Mutating a minibinder against a Clostridium DUF3127 protein

The target is a DUF3127 domain-containing protein from Clostridium.

Target sequence: MNEFEVLGIVTGVSKKSGRAYTMLHLTRDFTESNSQIRQGKECLTQFIDGPVPSGVYAGSTVQFEYTIGDNGYPKVCGVQAI

Starting binder: NVLSQENIEETEFDEEFWEEHGPEVLALLKQKARRAKGKRRRRLRRKVRQFKSFMKWLRLIRGQDDELFEQLLARVSKMVREVFSQ

The two are predicted to dock like this:
Amino acid sequence: MNEFEVLGIVTGVSKKSGRAYTMLHLTRDFTESNSQIRQGKECLTQFIDGPVPSGVYAGSTVQFEYTIGDNGYPKVCGVQAI
Amino acid sequence: NVLSQENIEETEFDEEFWEEHGPEVLALLKQKARRAKGKRRRRLRRKVRQFKSFMKWLRLIRGQDDELFEQLLARVSKMVREVFSQ
């Protein structure tokens, strides 16, 4: 069960497609490593098509749902505020 | 070098390998693409983009979908082994 904390939210409109997007700046705890010393939180970014998902704000906690896209790569198909 | 023609067969591509050496492998892939010309350069530049995407997704789906995670791990490992075996 991986939950992400939202640190920042950037919204915009793609110049190439003209479509709205949301970029989430996320953190979570590191997993333990046998070969590295890790401190603090792991930082990640995730793009989502469209506007800010319902219930999501800076400081909130989210989970993602993933599926395989048409090109064979994963994509986010759902965002749930918790 | 973390990967070379000499050590590629002996290298185990597990989760810990990619966590520790992912950035180094990316740098090696970019170097191979810079040295290549024509059709091979285009192919290698595509693999660099694919590698970046695989690394991002492995981080994001870790712990959420073990089946998908293992599929992605296998795909990136196969791609890299093919590149460094040539």

All structures and binding outcomes here are computed predictions, not measurements.

Problem 1. The first incumbent, the design to beat, is the starting binder, whose contacts are unknown because it cannot be placed reliably on the target. A mutant carries E16→K and E19→A in helix 1 and Q64→R in a loop. These mutations would impair predicted recognition of the target: true or false?

Solution. True, recognition is predicted to suffer. The mutant trades negative charge for positive, but it has no reliable placement either, so contacts cannot explain the decline.

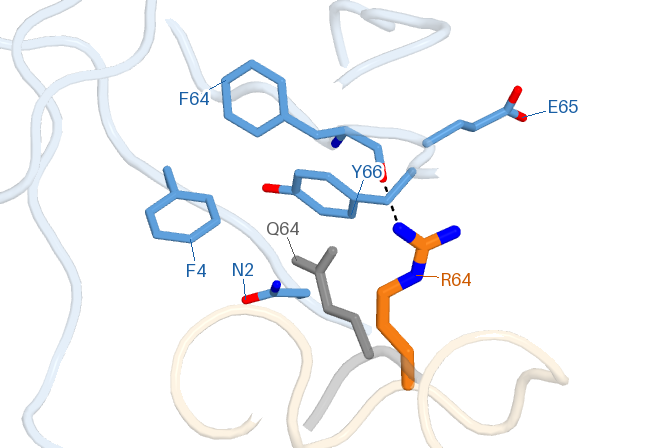
Binder Q64→R with target N2, F4, F64 and Y66, showing the old side chain in gray, the new in orange and target residues in blue. In every panel, a dashed line is a polar contact in that particular model; the discussion ignores those that don't recur across predictions.

Problem 2. Are E16→D and, in helix 2, W57→N expected to enhance or reduce affinity?

Solution. They are expected to reduce it. The docking stays uncertain. Losing a large aromatic side chain is the bigger chemical change, but the effects cannot be separated.

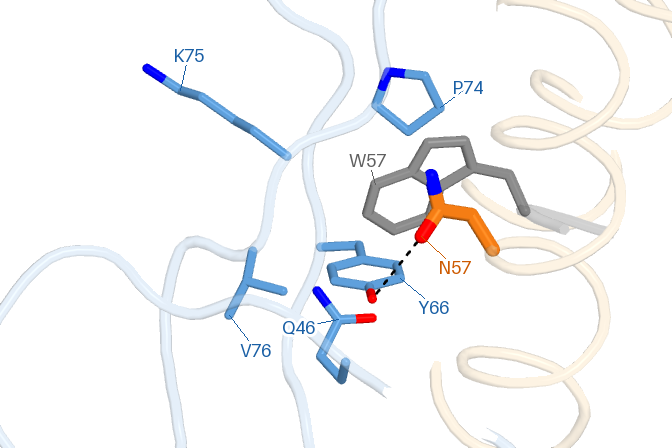
Binder W57→N with target Y66, P74 and K75.

Problem 3. Do E16→N, S53→F and W57→L, the latter two in helix 2, make this a weaker binder in the model?

Solution. Yes, it is modelled as weaker. Both helix 2 replacements are hydrophobic, yet no dependable interface appears, and the cause is unclear.

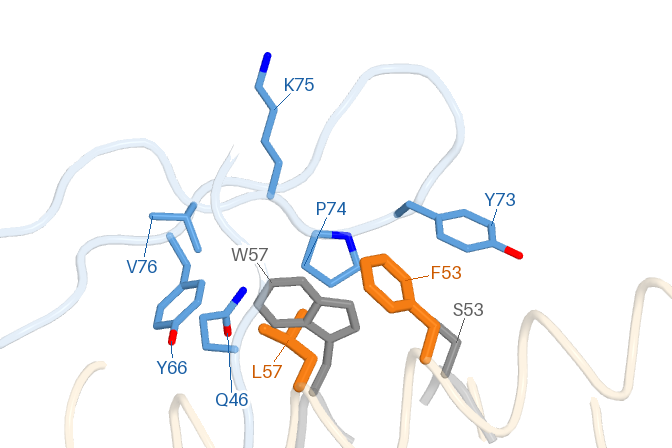
Binder W57→L and S53→F with target Y66, Y73 and P74.

Problem 4. What is the verdict on E16→R alone?

Solution. Neutral, with predicted binding about unchanged. Reversing this charge leaves the binder's placement unresolved.

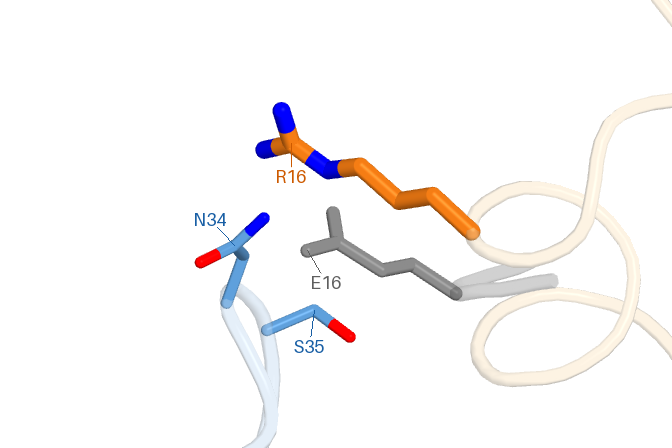
Binder E16→R with target N34 and S35.

Problem 5. S53→T adds a methyl group to a serine with no established partner. Is it true that this would impair predicted recognition?

Solution. Not true; predicted recognition holds roughly steady. The model does now settle on an arrangement, with binder T53 against target Y73. The methyl may suit that ring, but the incumbent stays.

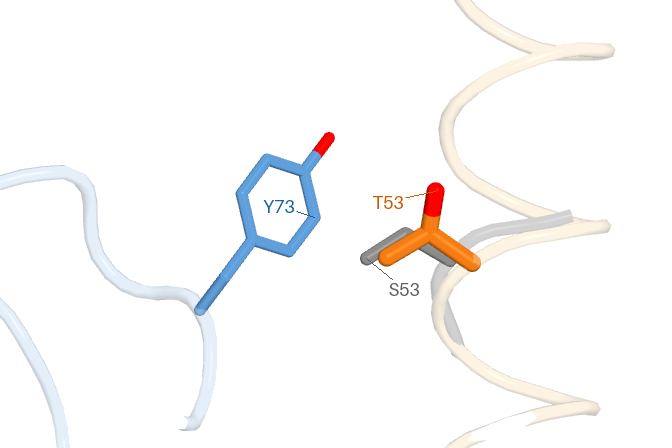
Binder S53→T with target Y73.

Problem 6. Should Q50→R, in helix 2, be affinity-enhancing or affinity-reducing in the prediction?

Solution. It is expected to be neither. No trustworthy contacts emerge for the added positive charge.

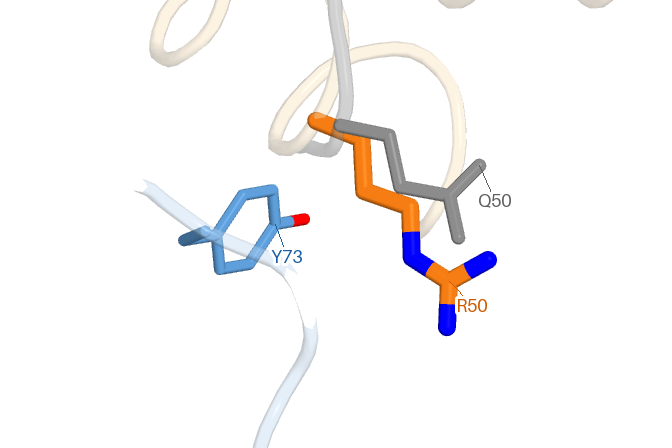
Binder Q50→R with target Y73.

Problem 7. Does combining E16→F with the loop mutation G63→K weaken modelled binding?

Solution. No, modelled binding is much the same, and the docking is still uncertain. Together with E16→R, this suggests that binder position 16 matters little at this stage.

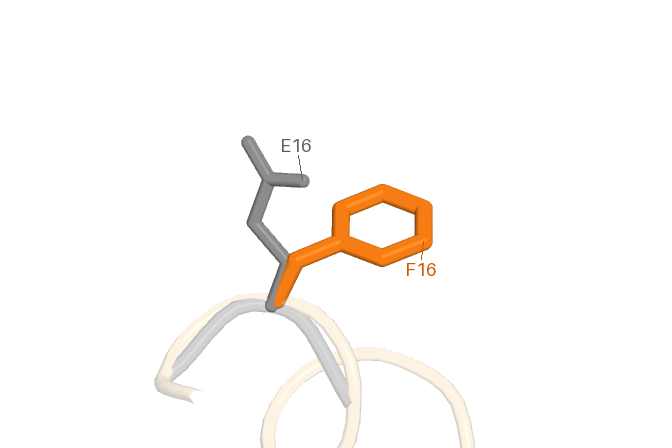
Binder E16→F, with the old binder laid onto the new pose and no target residue close enough to draw.

Problem 8. What is the verdict on E19→D together with F54→Q in helix 2?

Solution. Unfavourable, with weaker predicted binding. One mutation shortens an acid and the other removes an aromatic ring. Without a credible complex, neither can be singled out.

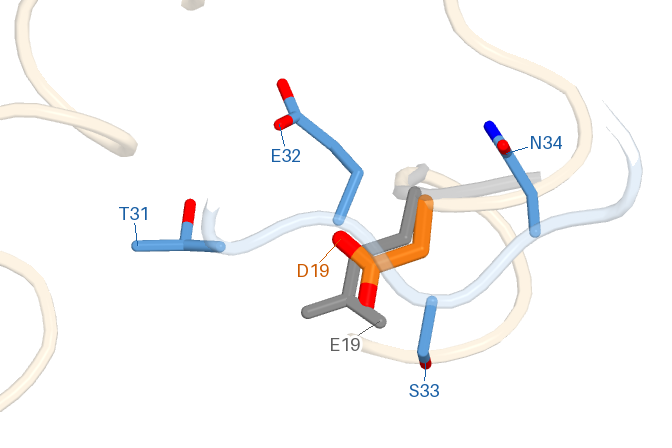
Binder E19→D, with the old binder laid onto the new pose, near target T31, E32 and N34.

Problem 9. S53→D and R59→Q in helix 2, with R62→V in the following loop, would impair predicted recognition. True?

Solution. True, the prediction is for poorer recognition. All three make the binder more negative, which might matter, but there are no reliable contacts to check.

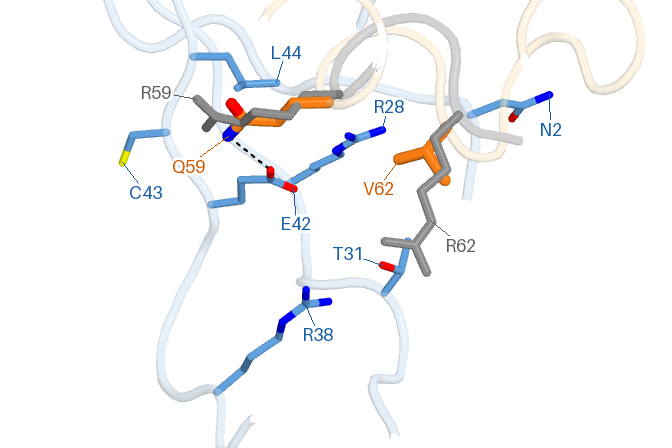
Binder R59→Q and R62→V with target R28, T31, E42 and L44.

Problem 10. Is the pairing of E20→R in helix 1 with F54→M expected to raise or lower affinity?

Solution. Neither is expected. Methionine keeps binder position 54 hydrophobic, which may help it to be tolerated, though the placement remains doubtful.

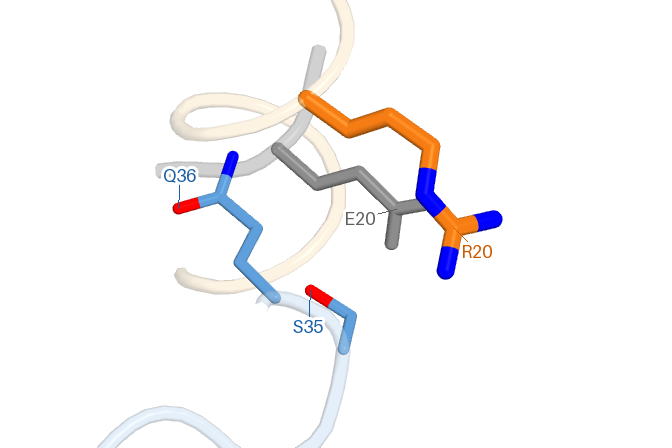
Binder E20→R with target S35 and Q36.

Problem 11. E19→S and S53→I replace two more residues without established contacts. Do they make the binder weaker in the model?

Solution. No, it is predicted to be stronger, and this mutant becomes the incumbent. Binder S19 hydrogen-bonds to target N34 through both side chain and backbone, while I53 rests against target Y73. A small hydroxyl plausibly suits the polar loop, and a branched hydrocarbon the aromatic ring. Either or both could account for the gain.

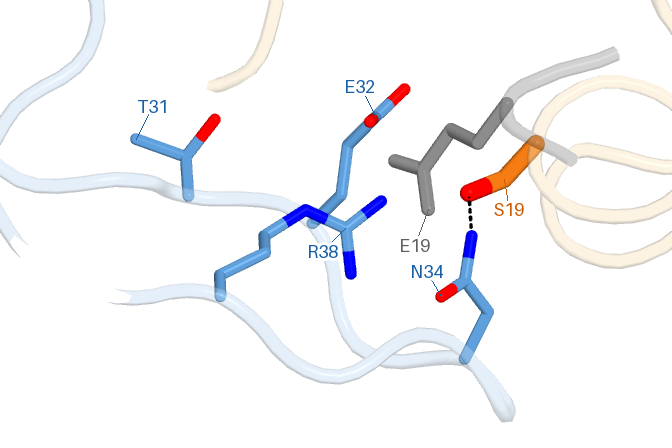
Binder E19→S with target T31, E32, N34 and R38.

Problem 12. In the new incumbent, W57 lies against target Y66, P74 and K75. Binder R75, in helix 3, touches target G72 and hydrogen-bonds to its backbone. What is the verdict on W57→S with R75→L?

Solution. Strongly unfavourable: predicted binding is far weaker, and the binder loses its defined placement. Leucine's side chain cannot make arginine's hydrogen bond, and serine covers much less surface than tryptophan. This mutant cannot tell us which change matters.

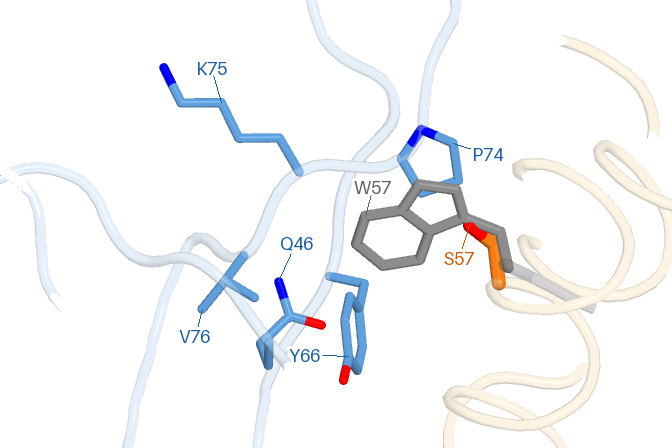
Binder W57→S with target Y66, P74 and K75.

Problem 13. Binder R62 leans on E32 in a target loop. True or false: R62→M would impair predicted recognition?

Solution. True, modelled recognition is impaired, and the docking becomes uncertain. Methionine keeps a long side chain but drops the charge, so the likely loss is attraction to the acidic E32.

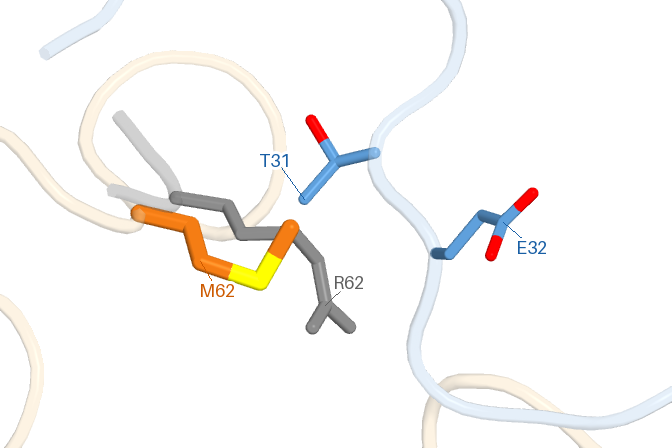
Binder R62→M with target T31 and E32.

Problem 14. Binder R59 forms a salt bridge with target E42, touches L44 and makes a backbone hydrogen bond to R28. Binder R75 still engages target G72. Are R59→K and R75→L expected to enhance or reduce affinity?

Solution. A reduction is expected, and no reliable interface survives. Lysine retains the charge but lacks arginine's broad hydrogen-bonding group. R75→L has now appeared in two weaker mutants, which makes it a suspect, but neither tests it alone.

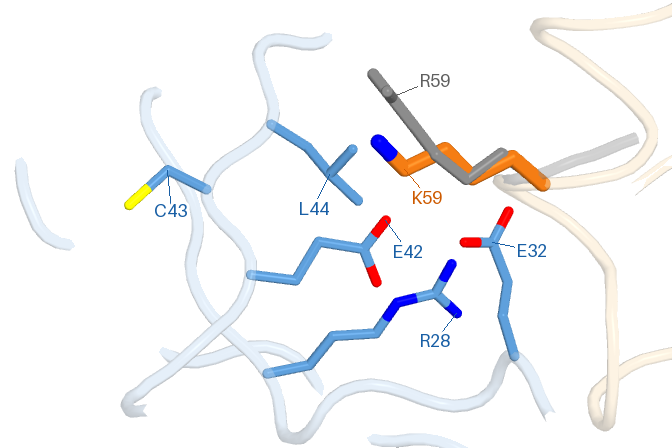
Binder R59→K with target R28, E42 and L44.

Problem 15. Binder F54 contacts target Y73. In helix 3, L68 meets target Y66 and I68, and L72 meets target P74. Do F54→W, L68→V and L72→V give a weaker predicted binder?

Solution. No, a stronger one is predicted, and all three carry forward into the new incumbent. Binder W54 and V72 keep their predecessors' partners. V68 adds target T67 and P74 to its contacts, and binder Q71 now reaches target I68. Shorter side chains may let helix 3 sit closer to the target's strands, although the larger ring at 54 could also contribute.

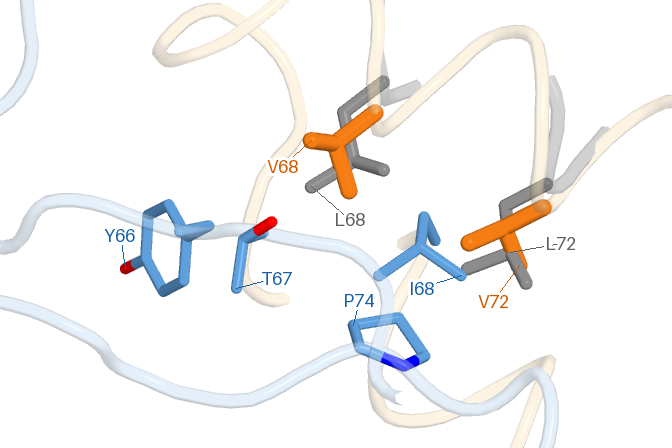
Binder L68→V and L72→V with target Y66, T67, I68 and P74.

Problem 16. Binder S19 now hydrogen-bonds to target E32 and N34. Binder L60, in helix 2, sits against target F4 and Y66, with a backbone hydrogen bond to R28. V68 covers target Y66, T67, I68 and P74. What is the verdict on S19→T, L60→F and V68→G?

Solution. Very unfavourable, with much weaker computed binding and no settled docking. Glycine removes a hydrophobic side chain and tends to destabilise helices, while phenylalanine and threonine may crowd their sites. Any of these could be responsible.

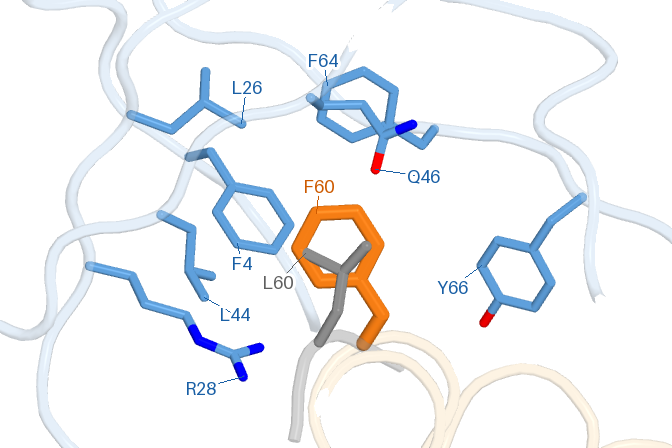
Binder L60→F with target F4, L26, R28, L44 and Y66.

Problem 17. Binder W57 still contacts target Y66, P74 and K75. The claim is that W57→M would impair predicted recognition. Is it true?

Solution. True, and the predicted loss is large. The binder can no longer be placed with confidence. Methionine may be unable to reproduce the flat ring's fit, so hydrophobicity alone seems insufficient here.

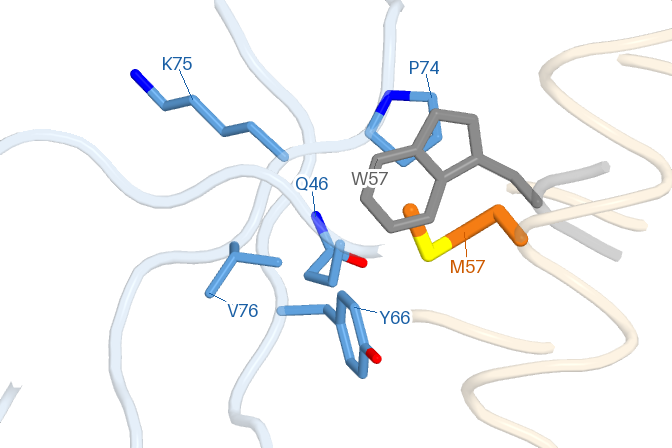
Binder W57→M with target Q46, Y66, P74 and K75.

Problem 18. From the same incumbent, with the same tryptophan contacts, is W57→S alone expected to be affinity-enhancing or affinity-reducing?

Solution. It is expected to be strongly enhancing, and the mutant takes over as incumbent. Binder S57 touches only target P74, but its neighbours rearrange. W54 gains a hydrogen bond to the backbone of target G72, K56 gains one to target T45, and L60 comes against T45. In exchange, L60 loses its backbone bond to target R28, and binder Q64 gives up its packing against target N2 and its hydrogen bond to Y66.

Serine may leave room for helix 2 to settle differently, whereas methionine may be too large for that and too unlike tryptophan for the old fit. The same mutation fared very poorly in Problem 12, where it came with R75→L and lacked the changes at 54, 68 and 72. Its benefit therefore seems to depend on context.

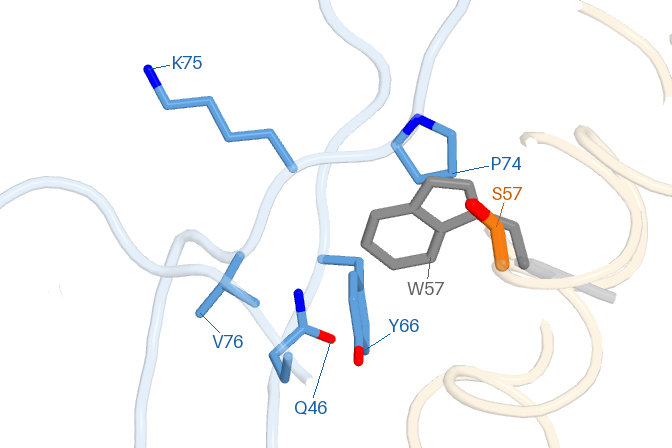
Binder W57→S with target Q46, Y66, P74 and K75.

This last mutant is the best overall, with a confidently modelled interface and far better predicted binding than the start. It carries E19→S, S53→I, F54→W, W57→S, L68→V and L72→V.

Final binder: NVLSQENIEETEFDEEFWSEHGPEVLALLKQKARRAKGKRRRRLRRKVRQFKIWMKSLRLIRGQDDEVFEQVLARVSKMVREVFSQ

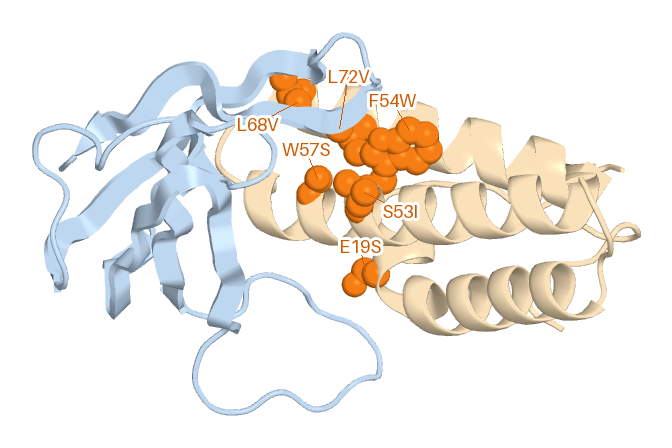
The final complex, with the target in pale blue, the binder in pale orange and side chains that differ from the start as orange spheres.

The predictions favour hydrophobic cover for the target's strands, with side chains of carefully matched size. Target Y73 takes a branched residue and an aromatic one, binder I53 and W54, alongside Q50. Target Y66, I68 and P74 are covered by binder I61, V68, Q71 and V72, while binder L60 meets target L44, T45 and Q46. In this setting, a small serine is preferred at binder position 57.

Around that patch, the predictions favour polar partners. Binder R59 and R62 form salt bridges with target E42 and E32 respectively, and both make backbone bonds to target R28. Binder S19 and E20 hydrogen-bond to target N34 and S35, K56 bonds to target T45, and Q64 and D65 bond to the target's backbone.

The clearest things to avoid are methionine at binder position 57 or 62, each predicted to weaken binding on its own. Replacing R59 or R75, enlarging L60 and cutting V68 to glycine also call for caution, although they were tested only alongside other mutations.